# Side-chain swaps in a nanobody modelled against a YhbY family protein

The target was a YhbY family RNA-binding protein from Spirochaetota.

Target sequence: MDLTSTQRSFLTKLAHEVQPVVMLGKAGLTDQVIAALSQALEDHELVKMRFQGFKDEKRALAITAGERSSAVLVRLLGNNAVYFRVSSDPDKRKIRLPRG

Starting nanobody, numbered sequentially along the chain: QWQLVESGGGLVQAGGSLRLSCTASGRISSFALMGWYRQTAGNEREWVAYIILGKIKNYADSVKGRFTISRDNAKNTVYLQMNSLKPEDTAVYYCAAVPASSSSSDGSDAFFSWGQGTPVTVSS

Folding the sequences together gives this model.
């Protein structure tokens, strides 16, 4: 899924109020972290993952986590990566993206 | 302005070994990530292994203990040593990479660049 610049800005603004619910520690992108991210995306569609202890690795880890969870990396902001994925459960779909 | 070129694929008997190479050529100096995916006909690409900044290595459970990823930063080359090959390892293997720097802050270039693929066939 590819997002337009408008859609990324919309999600970035919305994410301002989102608290990180997935933490990425020194163990890295374990299966448990990916499962937690995927479940959070299924439940909330817009999810923040917080890096703990990483520096230069953050961008590569953020891109990899998005790929492994089939989510779009919306933005990497400081120590937080913001992801978006439409929930497979119609009752949990709350976010409507703007056009263009 | 840069390309990924895979080599080392081929036909091998089950239990055998192959070593895949992927070299980045062109106008780029470094990568934050290099890695390998694979794909069988009619299926999505499946993650195999990656190496981040030449030091953080992760493997899919299906290949752990049999495959080893390594990187030669001086040559912008990543290797996948595949041992104890099984027929289910048969696939087209794709090299993937992410440059060390980004030209965009909004994540619009936050995706893998892919090679053309190198076929691997493991016969029983």
């Amino acid at each position: 899924m590819d997002l337009t610049s408008t859609q990324r800005s919309f999600l970035t603004k919305l994410a301002h109020e989102v608290q990180p619910v997935v933490m990425l520690g020194k163990a890295g992108l374990t299966d448990q972290v990916i499962a937690a991210l995927s479940q959070a995306l299924e439940d909330h569609e817009l999810v923040k993952m917080r890096f703990q202890g990483f520096k230069d690795e953050k961008r590569a880890l953020a891109i990899t986590a998005g790929e492994r969870s089939s989510a779009v990396l919306v933005r990497l902001l400081g120590n937080n990566a913001v992801y978006f994925r439409v929930s497979s459960d119609p009752d949990k779909r709350k976010i409507r993206l703007p056009r263009g | 302005q840069w390309q990924l070129v895979e080599s080392g694929g081929g036909l091998v008997q089950a239990g055998g070994s192959l070593r895949l190479s992927c070299t980045a050529s062109g106008r780029i100096s470094s990568f934050a990530l290099m890695g390998w995916y694979r794909q069988t006909a009619g299926n999505e690409r499946e993650w195999v292994a990656y190496i981040i900044l030449g030091k953080i290595k992760n493997y899919a459970d299906s290949v752990k203990g049999r495959f080893t990823i390594s990187r030669d930063n001086a040559k912008n080359t990543v290797y996948l040593q595949m041992n104890s090959l099984k027929p289910e390892d048969t696939a087209v293997y794709y090299c993937a990479a992410v440059p060390a720097s980004s030209s965009s802050s909004d994540g619009s270039d936050a995706f893998f660049s892919w090679g053309q693929g190198t076929p691997v066939t493991v016969s029983s």

All structures and changes in binding described here were computed, and none was checked by experiment.

## Serine 108 to asparagine

Swapping serine 108 to asparagine in the binder's CDR3 loop left predicted affinity about the same. With either small polar residue, the nanobody could not be placed reliably on the target, so there were no contacts to compare. The starting design was kept.

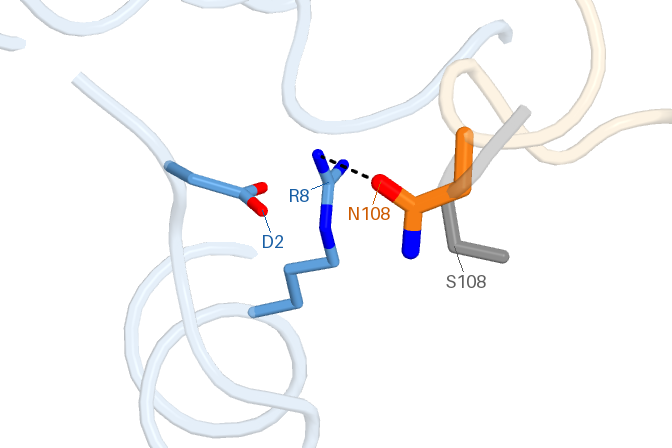
Serine 108 to asparagine, with the old side chain in gray, the new one in orange, and target Asp2 and Arg8 in blue. Each close-up shows one of several predicted models, with close polar atoms joined by dashes; the description keeps to bonds found in a majority of the models.

## Phenylalanine 112 to asparagine

The variant taking CDR3 phenylalanine 112 to asparagine was about level with the start by the score and was set aside. The asparagine found no consistent partner on the target. Because the starting placement was uncertain, this said little about the aromatic ring's value in a settled interface.

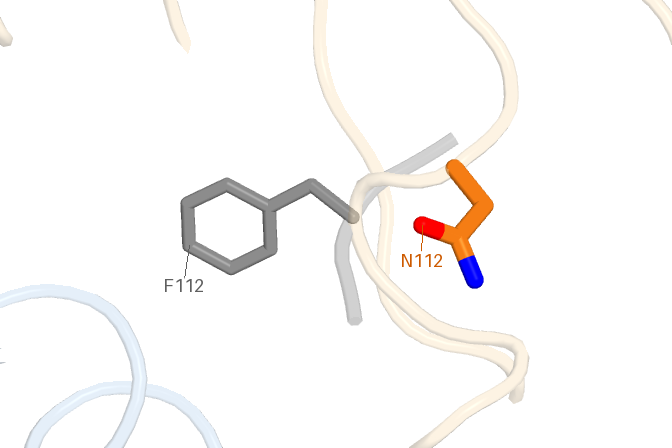
Phenylalanine 112 to asparagine, with the old binder superposed on the new pose and no target residue near enough to draw.

## Proline 99 to leucine

Changing proline 99 to leucine, also in CDR3, was expected to have little effect on affinity. Removing a proline generally frees the backbone, but the binding arrangement stayed unresolved, and the proline was retained.

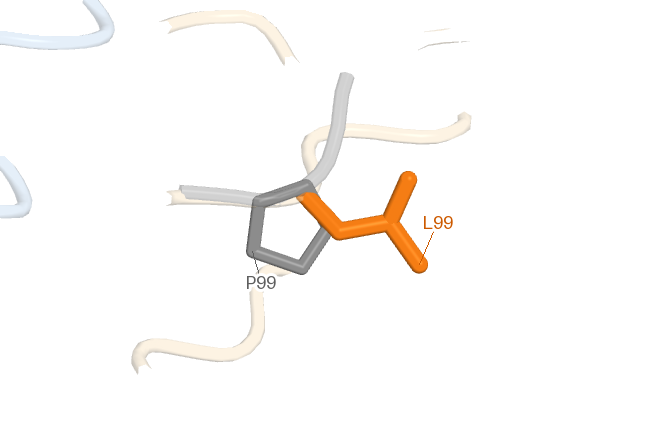
Proline 99 to leucine, with the old binder overlaid on the new pose and no target residue within drawing range.

## Aspartate 106 to leucine

Predicted affinity hardly moved on swapping CDR3 aspartate 106 to leucine. The aspartate had no dependable placement, whereas the leucine lay against target Leu73 and Leu76. That hydrophobic pairing was chemically reasonable, but it brought no advantage and was not carried forward.

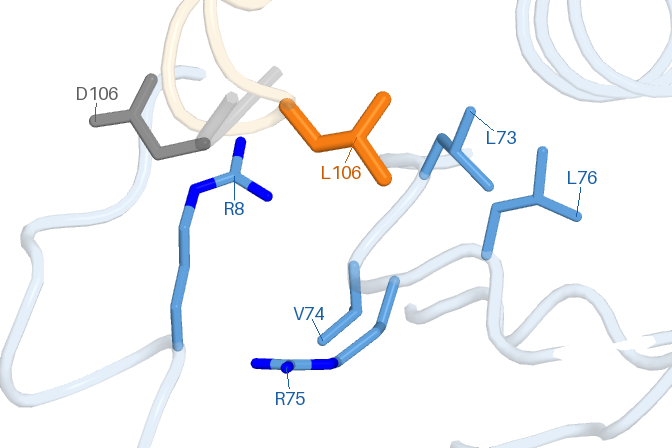
Aspartate 106 to leucine near target Arg8, Leu73, Val74, Arg75 and Leu76, with the old binder superposed on the new pose.

## Leucine 53 to histidine and valine 98 to tryptophan

A variant combining leucine 53 to histidine in CDR2 with valine 98 to tryptophan in CDR3 was inferior to the start by the score. Neither complex was well defined, so contacts could not explain the loss, and neither swap could be blamed alone. Both were dropped.

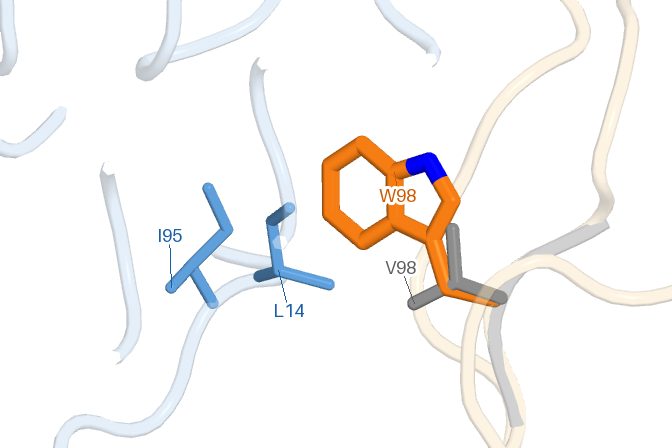
Valine 98 to tryptophan with target Leu14 and Ile95, the old binder overlaid on the new pose.

## Serine 105 to glutamate

Taking serine 105 to glutamate in CDR3 made no appreciable difference to predicted affinity. The serine's position had been uncertain, while the glutamate formed a salt bridge with target Arg75. The cost of stripping water from the charges may have offset their attraction. The serine stayed.

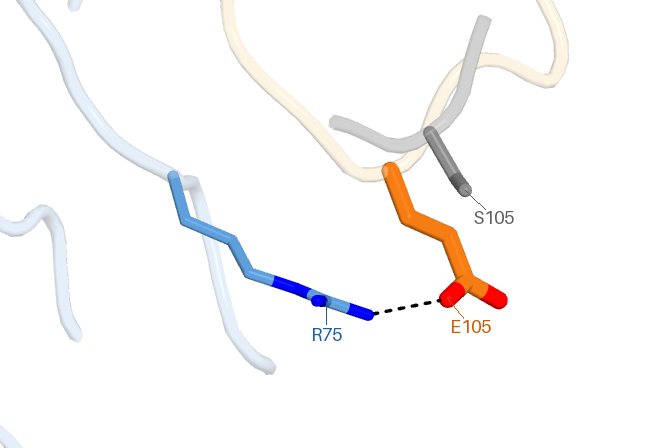
Serine 105 to glutamate beside target Arg75.

## Aspartate 106 to glutamate

By the score, swapping aspartate 106 to glutamate was neutral. Where the aspartate could not be placed, the longer acid only grazed target Val74 and Arg75. Neither extra reach nor the earlier hydrophobic residue had helped at this CDR3 position, and the start remained the best design so far.

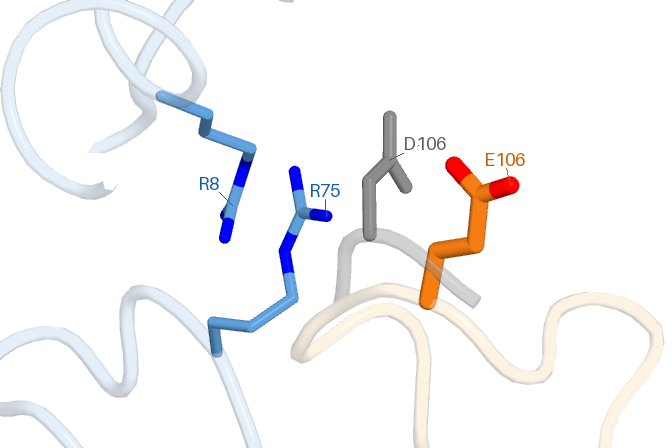
Aspartate 106 to glutamate with target Arg8 and Arg75.

## Isoleucine 56 to arginine

Swapping isoleucine 56 to arginine in CDR2 was expected to enhance affinity. With isoleucine the binder had lacked a clear orientation, but the arginine made a salt bridge with Glu57 on a target helix. Its long, positive side chain probably gave the loop an anchor that a hydrocarbon could not provide. This variant became the best design so far.

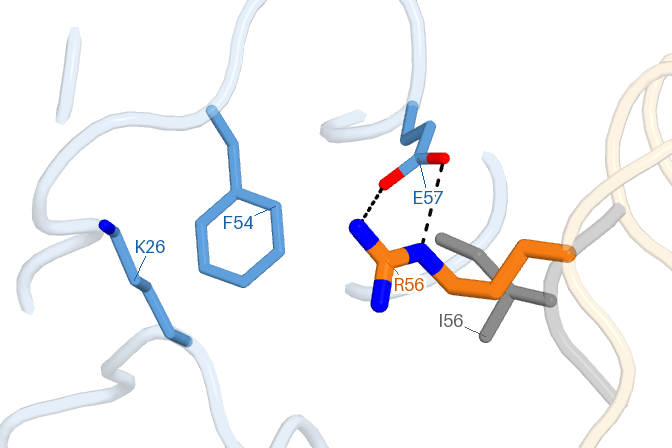
Isoleucine 56 to arginine among target Lys26, Phe54 and Glu57.

## Tyrosine 50 to threonine

Predicted affinity was lower than that of the Arg56 design after swapping CDR2 tyrosine 50 to threonine. The tyrosine had rested against target Thr64, and without it the complex became uncertain again. Threonine was probably too short to replace the ring's surface, and the tyrosine was kept.

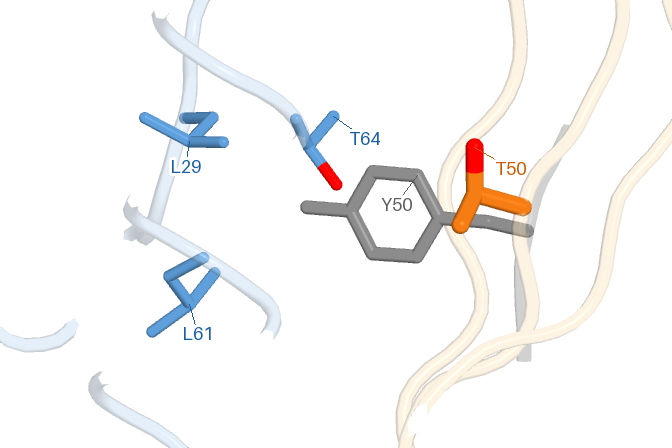
Tyrosine 50 to threonine with target Leu29, Leu61 and Thr64.

## Glycine 54 to serine

Changing glycine 54 to serine in CDR2 gave a variant far superior by the score. The glycine had made no lasting contact, whereas the serine hydrogen-bonded to target Glu57, already the partner of binder Arg56.

The interface also rearranged. Binder Leu33 gained contact with target Thr64, and framework Tyr37 with target Arg68. Binder Tyr50 left target Thr64 and hydrogen-bonded to the backbone of target Leu29, while binder Ile52 lost contact with target Ala60 and Leu61. The large gain may therefore have reflected a better overall seating as well as the serine's own bond, perhaps helped by a less flexible loop. Ser54 was carried forward with Arg56.

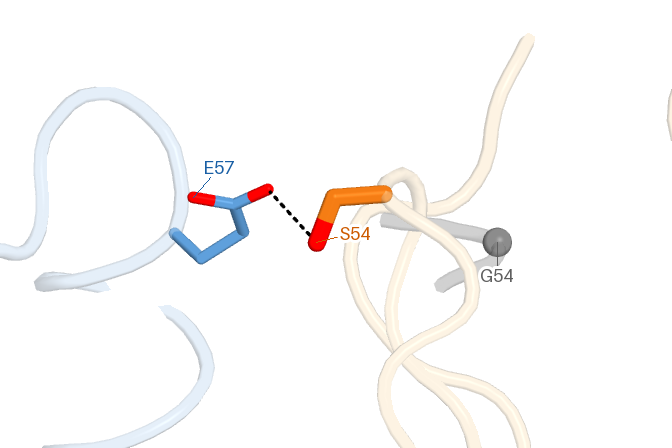
Glycine 54 to serine beside target Glu57, with the old binder superposed on the new pose.

## Tyrosine 50 to arginine

The swap of tyrosine 50 to arginine was expected to reduce affinity sharply. In the best design so far, the tyrosine lay against target Leu29 and Leu61 and hydrogen-bonded to the Leu29 backbone. With arginine, no reliable binding arrangement remained. A charged group probably suited these leucines poorly, and together with the threonine result this suggested that the site favored an aromatic ring. The swap was discarded.

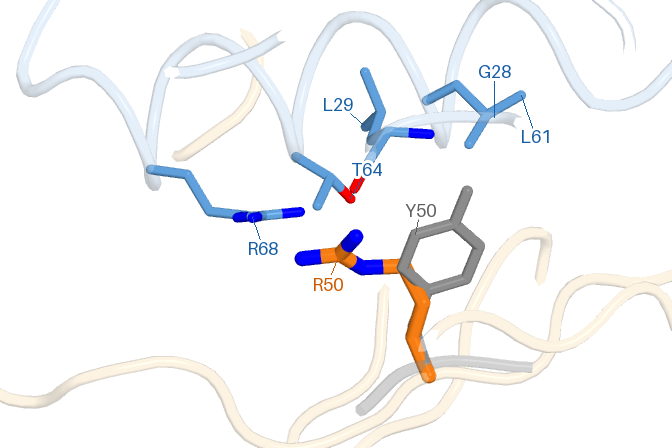
Tyrosine 50 to arginine, with the variant overlaid on the earlier design's pose near target Gly28, Leu29, Leu61, Thr64 and Arg68.

## Valine 98 to glutamate

Predicted affinity was much lower when CDR3 valine 98 was swapped to glutamate. The valine had nestled against Ala60 and Ile63 on the target helix, and the variant could no longer be positioned with confidence. The likely problem was a carboxylate facing a nonpolar patch, where it would lose water without compensation. Val98 stayed.

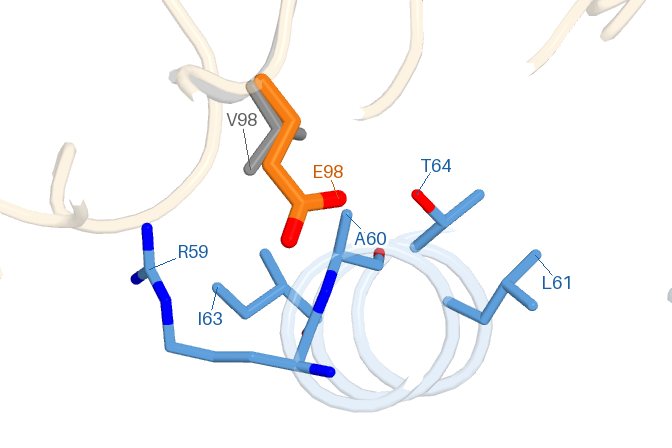
Valine 98 to glutamate, with the variant superposed on the earlier design's pose beside target Arg59, Ala60, Leu61, Ile63 and Thr64.

## Isoleucine 52 to leucine

Swapping isoleucine 52 to leucine in CDR2 gave higher predicted affinity. The isoleucine had leaned on target Glu57, and the leucine kept that contact while also reaching target Leu61. The two side chains have the same size but branch at different carbons, so the gain probably came from shape. Leu52 joined the best design so far.

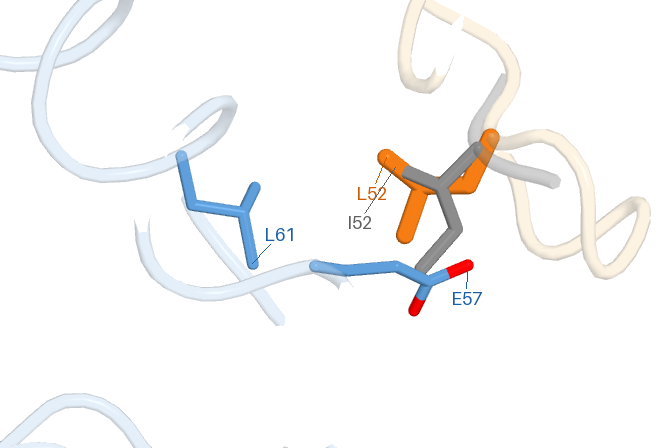
Isoleucine 52 to leucine with target Glu57 and Leu61.

## Serine 29 to valine and alanine 32 to aspartate

The variant with two CDR1 swaps, serine 29 to valine and alanine 32 to aspartate, was superior by the score. Binder position 29 had no persistent partner before or after. At position 32, the alanine had only brushed target Ala60, whereas the aspartate formed a salt bridge with target Arg59. Neighboring binder Leu33 also gained contact with target Ala60.

The charge pair offered a plausible explanation, but neither swap was tested alone, and an effect of the valine on loop shape could not be excluded. Both were carried forward.

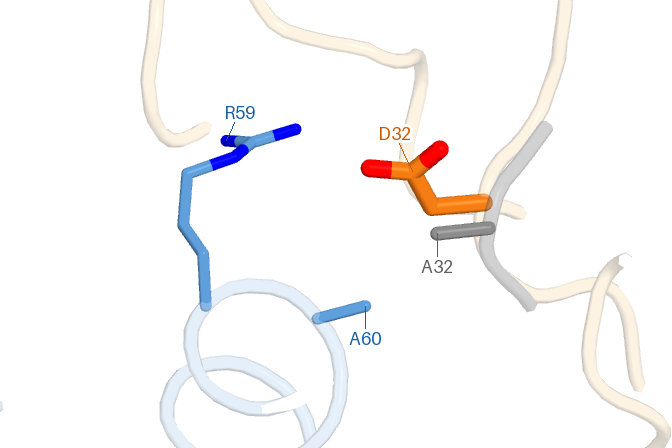
Alanine 32 to aspartate with target Arg59 and Ala60.

## Lysine 55 to glycine

Changing lysine 55 to glycine left predicted affinity essentially unchanged. Although this CDR2 position sat between binder Ser54 and Arg56, neither lysine nor glycine engaged the target consistently, which probably explained why losing the whole side chain mattered so little. The lysine was retained.

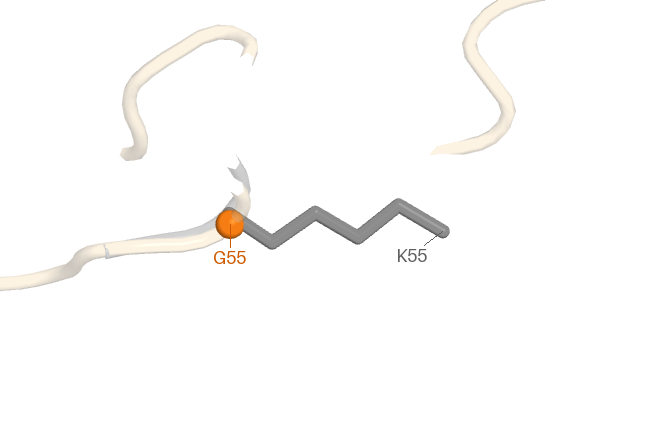
Lysine 55 to glycine, with no target residue close enough to show.

## Leucine 52 to tryptophan and phenylalanine 112 to tyrosine

Combining leucine 52 to tryptophan in CDR2 with phenylalanine 112 to tyrosine in CDR3 produced a variant far inferior by the score. The tryptophan kept the leucine's contacts with target Glu57 and Leu61 and added Ala60. The phenylalanine had lain across target Ile63, Thr64 and Glu67, while the tyrosine kept only the Glu67 packing and hydrogen-bonded to Thr64.

Meanwhile, binder Tyr50 lost its hydrogen bond to the target backbone and its contacts with target Leu29 and Leu61. Added bulk may have levered that part of the interface apart, although the two swaps' effects could not be separated. Neither was kept.

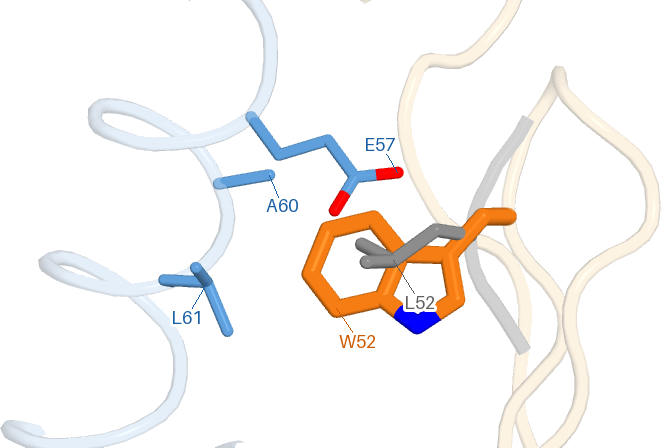
Leucine 52 to tryptophan with target Glu57, Ala60 and Leu61.

## The final design

The best design overall carried serine 29 to valine, alanine 32 to aspartate, isoleucine 52 to leucine, glycine 54 to serine and isoleucine 56 to arginine. Its predicted affinity was far higher than that of the start, and its interface was modelled with confidence.

Final sequence: QWQLVESGGGLVQAGGSLRLSCTASGRIVSFDLMGWYRQTAGNEREWVAYILLSKRKNYADSVKGRFTISRDNAKNTVYLQMNSLKPEDTAVYYCAAVPASSSSSDGSDAFFSWGQGTPVTVSS

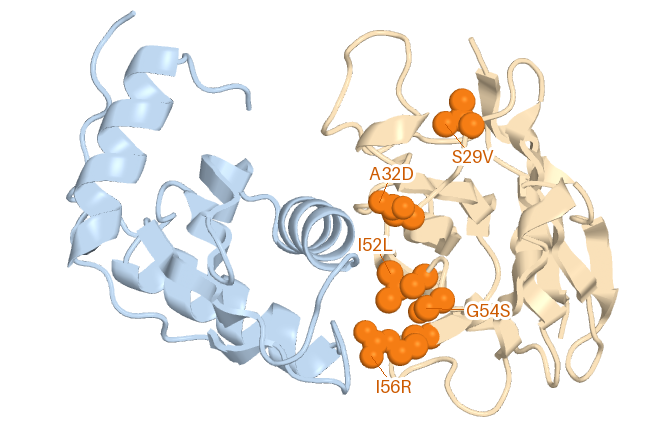
The whole final complex, with the target in pale blue, the binder in pale orange, and side chains that differ from the start as orange spheres.

## What this target wants from a binder

The predictions favored a binder that covered the target's helical surface from Glu57 to Arg68 and reached the nearby loop around Leu29. Target Glu57 was best served by a positive side chain at binder position 56 and a small hydrogen-bond donor at 54, each supported by a single swap. An acid at binder position 32 complemented target Arg59, though its benefit was seen only together with Val29. Arg59 also hydrogen-bonded to the binder's backbone at Pro99 and Asp109 and touched its Ser101.

For packing, the models favored tyrosine at binder position 50 against target Leu29 and Leu61, leucine at 52 reaching target Leu61, and a compact nonpolar valine at 98 against target Ala60 and Ile63. Binder Leu33 and Phe112 covered more of the helix, while framework Tyr37 and Trp47 met target Arg68 and framework Trp114 met target Glu67. Binder Asn58 hydrogen-bonded to the backbone of target Ala27, and binder Asp61 to target Asp31 and Gln32, despite the closeness of the two acids. These supporting contacts were not tested individually in the final interface.

The predictions argued against shortening or charging binder Tyr50, against an acid at 98, and against both paired swaps that introduced tryptophan, at 52 or 98. Swaps at binder positions 105, 106 and 108 offered nothing while the placement was unsettled, even when they added a contact. What the predictions favored most was giving the helix's charged residues complementary partners while preserving the close nonpolar fit beside them.